User: The target is the bacterial protein PtsH: MTDYKILSRTTTIKNALGMHARPAAMIAKLALNATAAIWIGDGENRADASSIIDMLSLGCPKGYEVTLEAENEADMPILDSIKDIIDKGFGENLDG

The starting binder is an antibody Fv: VH: QITLKESGPTLVKPTQTLTLTCTVSGFSLTGYVVHWIRQPPGKALEWLGVIYKGGRTKYNAAFMSRLTITKDNSKNQVVLTMNNMDPVDTATYYCARLEIDLLVLDYWGQGTLVTVSS VL: DIQMTQSPSSLSASVGDRVTITCKASQDTFAFLAWYQQKPGKAPKLLIYDASTRFTGVPDRFSGSGYGTDFTFTISSLQPEDIATYFCQQLISLPLTFGQGTKLEIK

Predicted structure:
Amino acid sequence: MTDYKILSRTTTIKNALGMHARPAAMIAKLALNATAAIWIGDGENRADASSIIDMLSLGCPKGYEVTLEAENEADMPILDSIKDIIDKGFGENLDG
Amino acid sequence: QITLKESGPTLVKPTQTLTLTCTVSGFSLTGYVVHWIRQPPGKALEWLGVIYKGGRTKYNAAFMSRLTITKDNSKNQVVLTMNNMDPVDTATYYCARLEIDLLVLDYWGQGTLVTVSS
Amino acid sequence: DIQMTQSPSSLSASVGDRVTITCKASQDTFAFLAWYQQKPGKAPKLLIYDASTRFTGVPDRFSGSGYGTDFTFTISSLQPEDIATYFCQQLISLPLTFGQGTKLEIK
């Protein structure tokens, strides 16, 4: 595998409450199905997406751009599923 | 019926390497995450480490220099290896599965007591 | 690491009594807390997860409550078969951490 193979997606936090316990649990349940690590980052720091506490420590509020990264190509469907729930605001209120 | 069973030596001498095998039945290791946990006599349970569905591991920092967890999905086995055993490592050793959808350790093995003495 | 502190460490009660055990976490665990029953020489059994949800097949007399750092486990009417050690466990972060246990005996 070359270092130029892109195993990432970007999206933006859309729900009014941002990355709180419920969104973190939704992401973690998807990431635990992965064969390797899945990461979510804000450009400065990143968290293991299987770790609820690590994602809460990022503190990504509404409007933050996040980068999702997979370590194994087989996990790209899971990465896309995580992106989808973020794009939908975790099914939460978008306006506050 | 979902079961996990720990097997291996019950007596180990100091400095020796412990190898324990967790044999699972009623579920596939490709679908579940397995943790190793121990309980020293009279003390609280202590988390040792985890092996994820794809084989990635994480270890308790206190043990990570001497701890290895591996698995063989086709044999339904998860293996704990702990180097350089000491009498303070005397404990009952458990494997437990993580139910991903519930985020909980729903089934545990019965445990195996490992005594470390000369 | 998140420390889990249970009280009491042991207790004796009569059949039919209401039994209450508490668990405190050193950091916010939200609702990511489980309660287990363990009988001597037996595997731990999951009773409660998500602080208050009974696991499949668990009798209604077992319940849990709490959020954040303070959690309570209750047996509403103690039965003879409930003699065991009970412990809490947080599942929000690694390392996973456990309460030291509460040994429950029948008078």

Where does it sit on the target?

Model: All structures and binding effects here are predicted, and none of these binders has been made or tested. Numbering runs sequentially along each chain.

Heavy CDR-H3 lies against target Lys29 and Leu32, both helical. CDR-H2 reaches from target Leu32 and Asn33 to a loop at Ala36 and Ala37, and to Asp48 on a strand. The light chain covers a nonpolar helical patch of target Ala21, Ala25, Ile52, Ile53 and Leu56.

User: Light Ser93, in CDR-L3, rests against target Ile53. How does Ser93→Val change binding?

Model: It erodes predicted binding, so the start remains the running best. The mutant has no reliable modelled pose, which leaves the cause open.

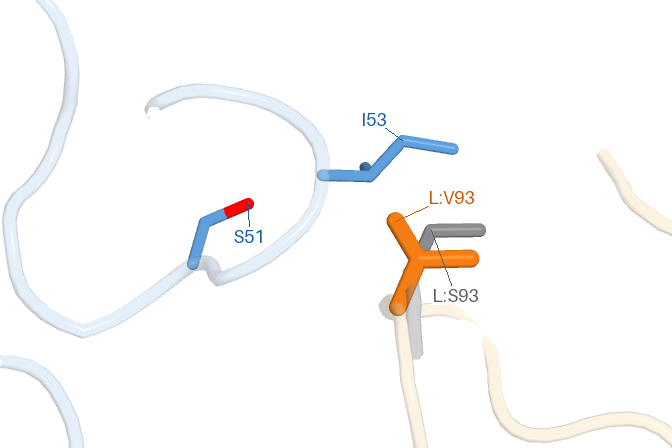
Light Ser93→Val near target Ser51 and Ile53, with the old side chain gray, the new one orange and target residues blue. These views use one predicted model apiece and draw its polar contacts as dashes; the discussion ignores those that don't recur across predictions.

User: Heavy Arg56, in CDR-H2, touches target Ala36 and Ala37 and forms a salt bridge with Asp48. Does Arg56→Leu damage binding?

Model: It doesn't; predicted binding improves greatly, and this becomes the running best. Leucine gives up the salt bridge, lies against target Ala34, Thr35 and Ala36, and makes a backbone-to-backbone hydrogen bond with Ala34. Heavy Tyr52 gains packing and a hydrogen bond with target Ser50, and heavy Lys53 gains a backbone bond with target Leu32. The shorter, nonpolar side chain probably lets the whole loop settle closer.

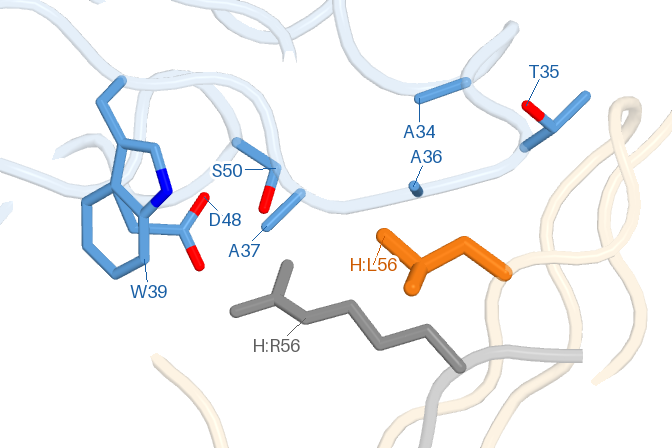
Heavy Arg56→Leu with target Ala34, Thr35, Ala36, Ala37 and Asp48.

User: Heavy Asp101, in CDR-H3, has a backbone hydrogen bond to target Lys29. Does Asp101→Gln tighten or loosen the modelled complex?

Model: It loosens it. The hydrogen bond survives, so the cost may come from removing a negative charge near the target lysine.

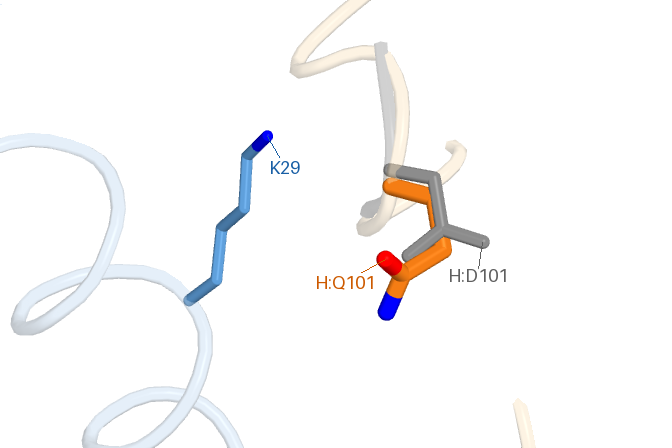
Heavy Asp101→Gln beside target Lys29.

User: In the running best, light Phe32 of CDR-L1 touches target Ala21, Ala25 and Ile52. Does Phe32→Met make the binder stickier?

Model: No, it is predicted to be less sticky. Methionine keeps only the Ile52 contact. A broad ring seems to cover the two small alanines better than a narrow, flexible chain.

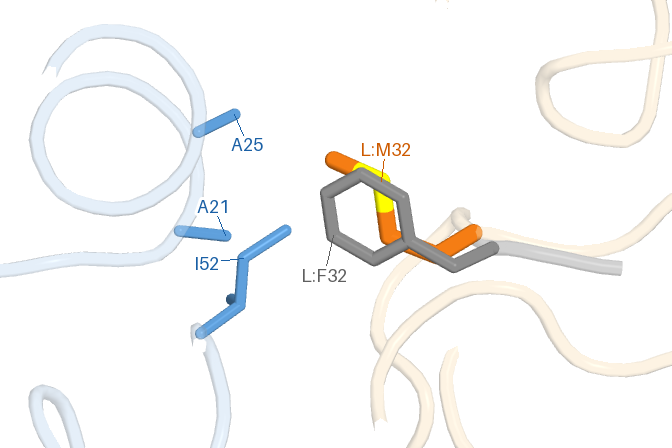
Light Phe32→Met with target Ala21, Ala25 and Ile52.

User: Heavy Leu56 lies along target Ala34 to Ala36. What does Leu56→Val do to binding?

Model: It sharply erodes predicted binding, and the mutant cannot be placed with confidence. Being nonpolar is apparently not enough: valine is shorter and branches next to the backbone, which may spoil the fit against the target loop.

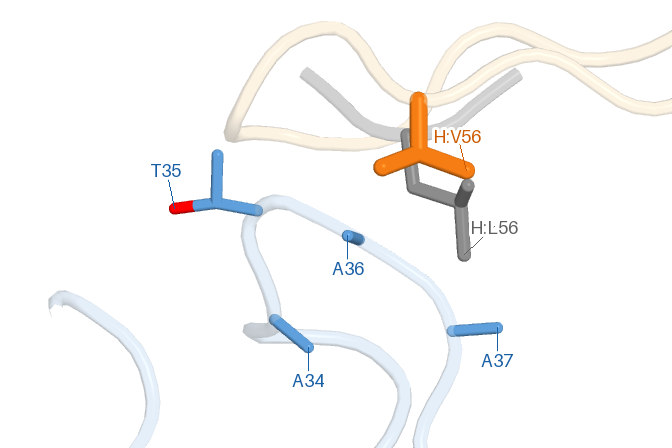
Heavy Leu56→Val beside target Ala34 through Ala37.

User: Heavy Gly54, in CDR-H2, shares a backbone hydrogen bond with target Asn33. Assess whether Gly54→Tyr damages binding.

Model: It does; computed binding suffers badly, and no trustworthy pose emerges. The loop may need glycine's backbone freedom, or lack room for a ring so close to the target.

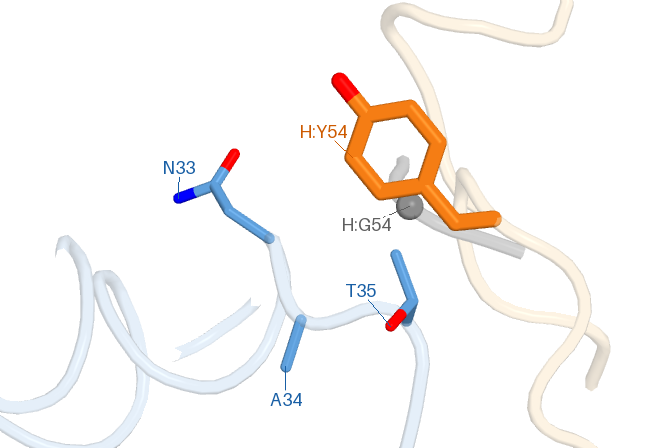
Heavy Gly54→Tyr with target Asn33, Ala34 and Thr35.

User: Heavy Lys58, also in CDR-H2, forms a salt bridge with target Asp48. Does Lys58→Phe tighten or loosen the complex?

Model: It loosens the modelled complex greatly. The new contacts are uncertain, but phenylalanine cannot pair with a carboxylate, so the lost salt bridge plausibly contributes.

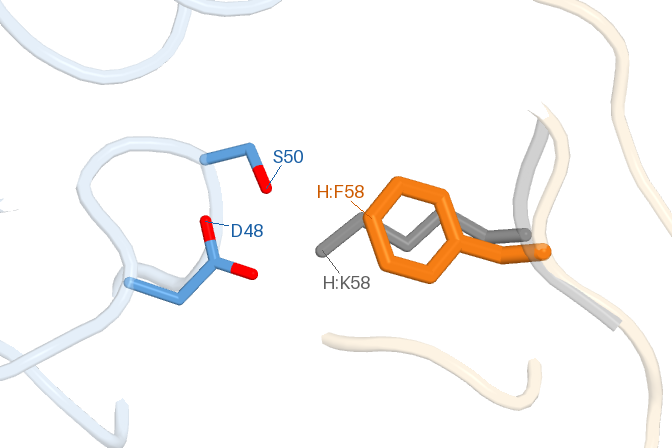
Heavy Lys58→Phe near target Asp48 and Ser50.

User: Heavy Tyr52, in the same loop, touches target Leu32 and Ser50 and hydrogen-bonds to the serine. Is Tyr52→Arg stickier?

Model: No, less sticky in the prediction. Arginine keeps the Leu32 contact and the hydrogen bond, but stops packing against Ser50. The backbone bonds from heavy Lys53 to target Leu32 and from heavy Leu56 to target Ala34 also disappear, suggesting that the ring helps seat its neighbours.

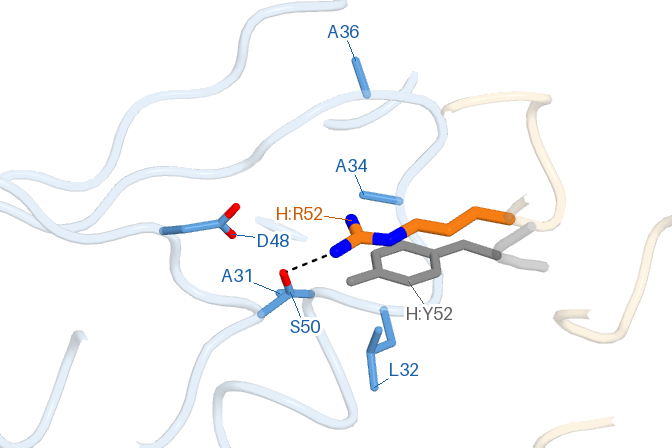
Heavy Tyr52→Arg with target Leu32, Ala34 and Ser50.

User: Heavy Ile100, in CDR-H3, sits against target Lys29 and Leu32. Explain briefly how Ile100→Trp changes binding.

Model: It severely erodes predicted binding. There is no dependable pose to inspect, though tryptophan is probably too bulky for this spot on the helix.

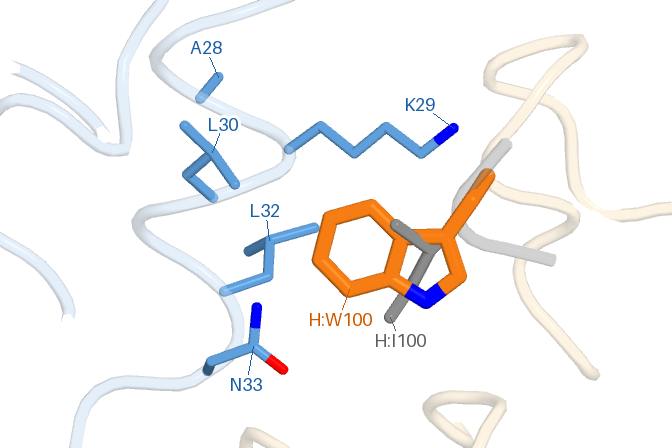
Heavy Ile100→Trp with target Ala28, Lys29, Leu32 and Asn33.

User: Heavy Lys58→Arg keeps the positive charge that pairs with target Asp48. Does it damage binding?

Model: It does; predicted binding suffers greatly, and the binder's placement becomes uncertain. Since phenylalanine and arginine both fare poorly, the position seems to need lysine's slim shape, with charge alone insufficient.

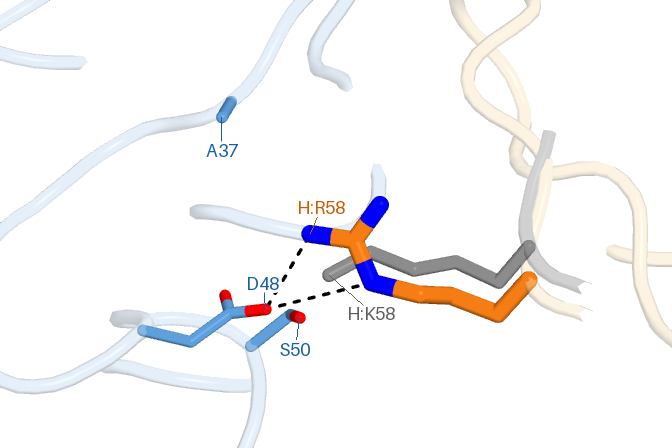
Heavy Lys58→Arg near target Ala37, Asp48 and Ser50.

User: Heavy Leu56 bonds through its backbone to target Ala34. In the model, does Leu56→Pro tighten or loosen the complex?

Model: It loosens the modelled complex greatly, leaving no credible pose. Proline has no backbone NH to donate and restricts the loop's shape, and either could disrupt the pairing. The running best still carries only heavy Arg56→Leu.

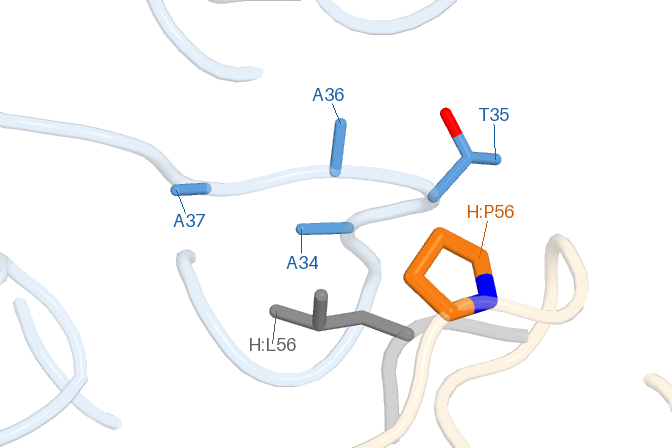
Heavy Leu56→Pro laid onto the earlier design's pose, beside target Ala34 through Ala37.

User: Light Phe30, in CDR-L1, contacts the target's Ala21 and Leu56. Does Phe30→Ser make the binder stickier?

Model: Yes, it is predicted to be stickier, and the substitution joins the running best. Serine only grazes target Ala21, so the contacts don't explain the gain. Perhaps the ring fits awkwardly at this edge of the site.

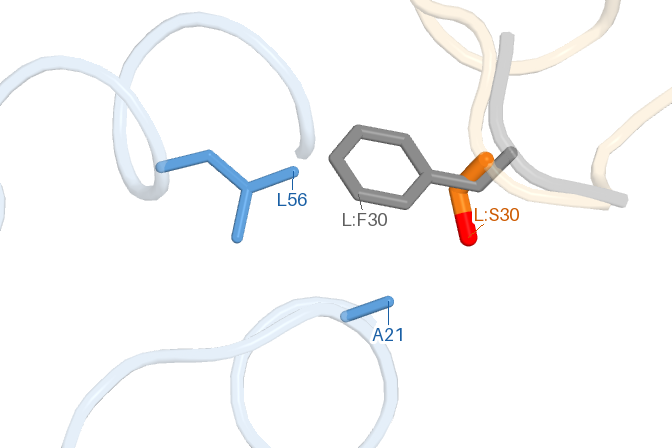
Light Phe30→Ser with target Ala21 and Leu56.

User: How does heavy Ile100→Phe, at the contact with target Lys29 and Leu32, change binding?

Model: It strongly erodes computed binding. Phenylalanine touches both residues, but heavy Gly54 loses its backbone bond with target Asn33. As with tryptophan, bulk is the likely problem, here perhaps nudging CDR-H2 out of place.

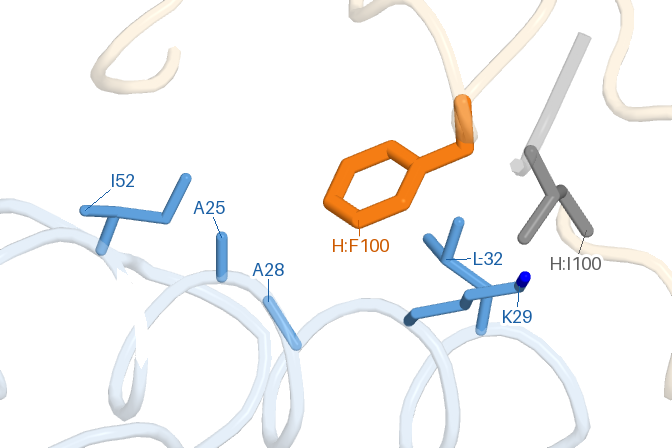
Heavy Ile100→Phe with target Ala25, Ala28, Lys29, Leu32 and Ile52.

User: Heavy Tyr52→Phe removes the hydroxyl from the ring that touches target Leu32 and bonds to Ser50. Does that damage binding?

Model: It does; predicted binding suffers. The ring contacts target Ala31, Leu32 and Ser50 but loses its hydrogen bond. Heavy Lys58 picks up a bond to that serine, apparently without making up the loss. Together with the arginine mutant, this suggests that both ring and hydroxyl matter.

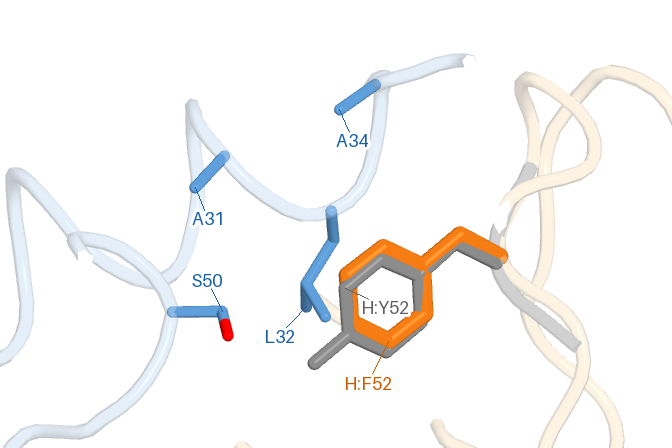
Heavy Tyr52→Phe with target Ala31, Leu32 and Ser50.

User: Light Ile92, in CDR-L3, nestles against target Ile52 and Ile53, with a backbone hydrogen bond to the latter. Does Ile92→Leu tighten or loosen the complex?

Model: It loosens the modelled complex. Leucine touches both isoleucines, but the hydrogen bond is gone. Moving the side chain's branch point probably shifts the backbone.

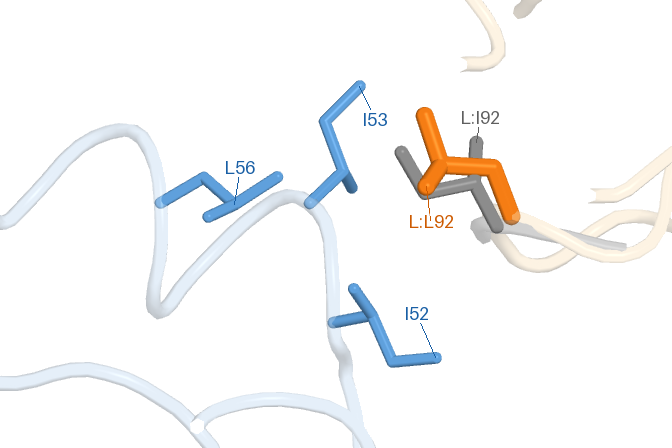
Light Ile92→Leu with target Ile52, Ile53 and Leu56.

User: Heavy Lys53, in CDR-H2, touches and hydrogen-bonds to target Asn33, and its backbone pairs with target Leu32. Is Lys53→Val stickier?

Model: Yes, stickier by prediction, and it becomes the running best. Valine loses the hydrogen bond to Asn33 but keeps the other contacts, while heavy Gly54 gains backbone hydrogen bonds to target Ala34 and Thr35. The compact, branched side chain may favor a loop shape that pairs better with the target.

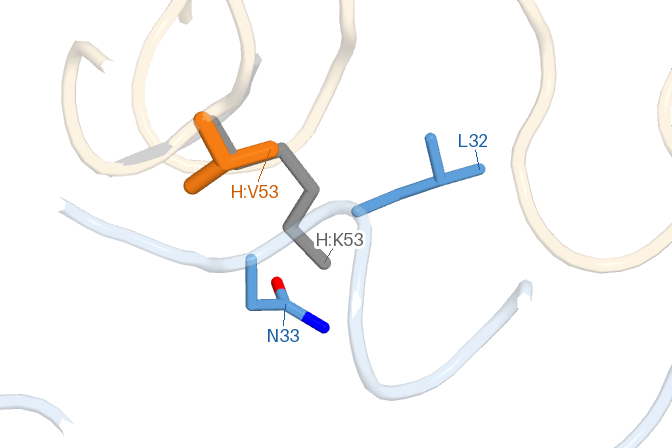
Heavy Lys53→Val with target Leu32 and Asn33.

User: Which design is best overall?

Model: The one with heavy Lys53→Val + heavy Arg56→Leu + light Phe30→Ser, which is predicted to bind far better than the start and has a confidently modelled interface.

Its sequence is: VH: QITLKESGPTLVKPTQTLTLTCTVSGFSLTGYVVHWIRQPPGKALEWLGVIYVGGLTKYNAAFMSRLTITKDNSKNQVVLTMNNMDPVDTATYYCARLEIDLLVLDYWGQGTLVTVSS VL: DIQMTQSPSSLSASVGDRVTITCKASQDTSAFLAWYQQKPGKAPKLLIYDASTRFTGVPDRFSGSGYGTDFTFTISSLQPEDIATYFCQQLISLPLTFGQGTKLEIK

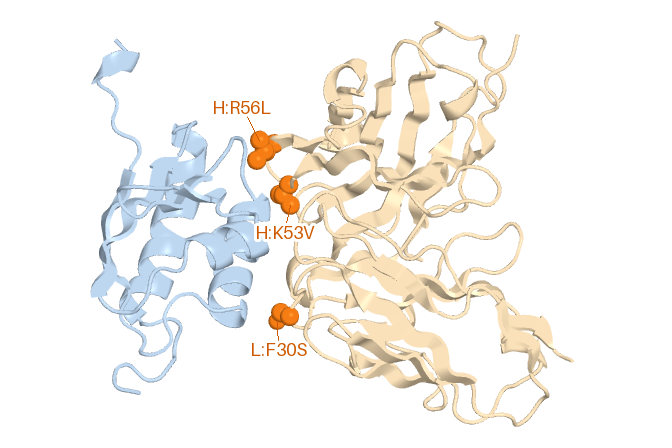
The whole final complex, with the target pale blue, the binder pale orange and the side chains that differ from the start as orange spheres.

User: What does this target want from a binder?

Model: The predictions favor a CDR-H2 whose backbone, from heavy position 53 to 56, hydrogen-bonds along target Leu32 to Thr35. That goes with compact Val53, glycines at 54 and 55, and nonpolar Leu56. On either side, they favor the ring and hydroxyl of heavy Tyr52 at target Leu32 and Ser50, and heavy Lys58 opposite target Asp48.

Around target Lys29, they favor medium-sized, aliphatic heavy Ile100 and acidic heavy Asp101, with heavy Leu103 adding contact. On the nonpolar patch, they favor aromatic light Phe32, branched light Ile92, and small serines at light 30 and 93.

They argue against aromatic rings at heavy 54, 58 and 100, and against arginine, valine or proline at heavy 56. Even conservative substitutions at heavy Tyr52, heavy Lys58 and light Ile92 weaken predicted binding, so exact shape and backbone pairing appear to matter as much as chemical class.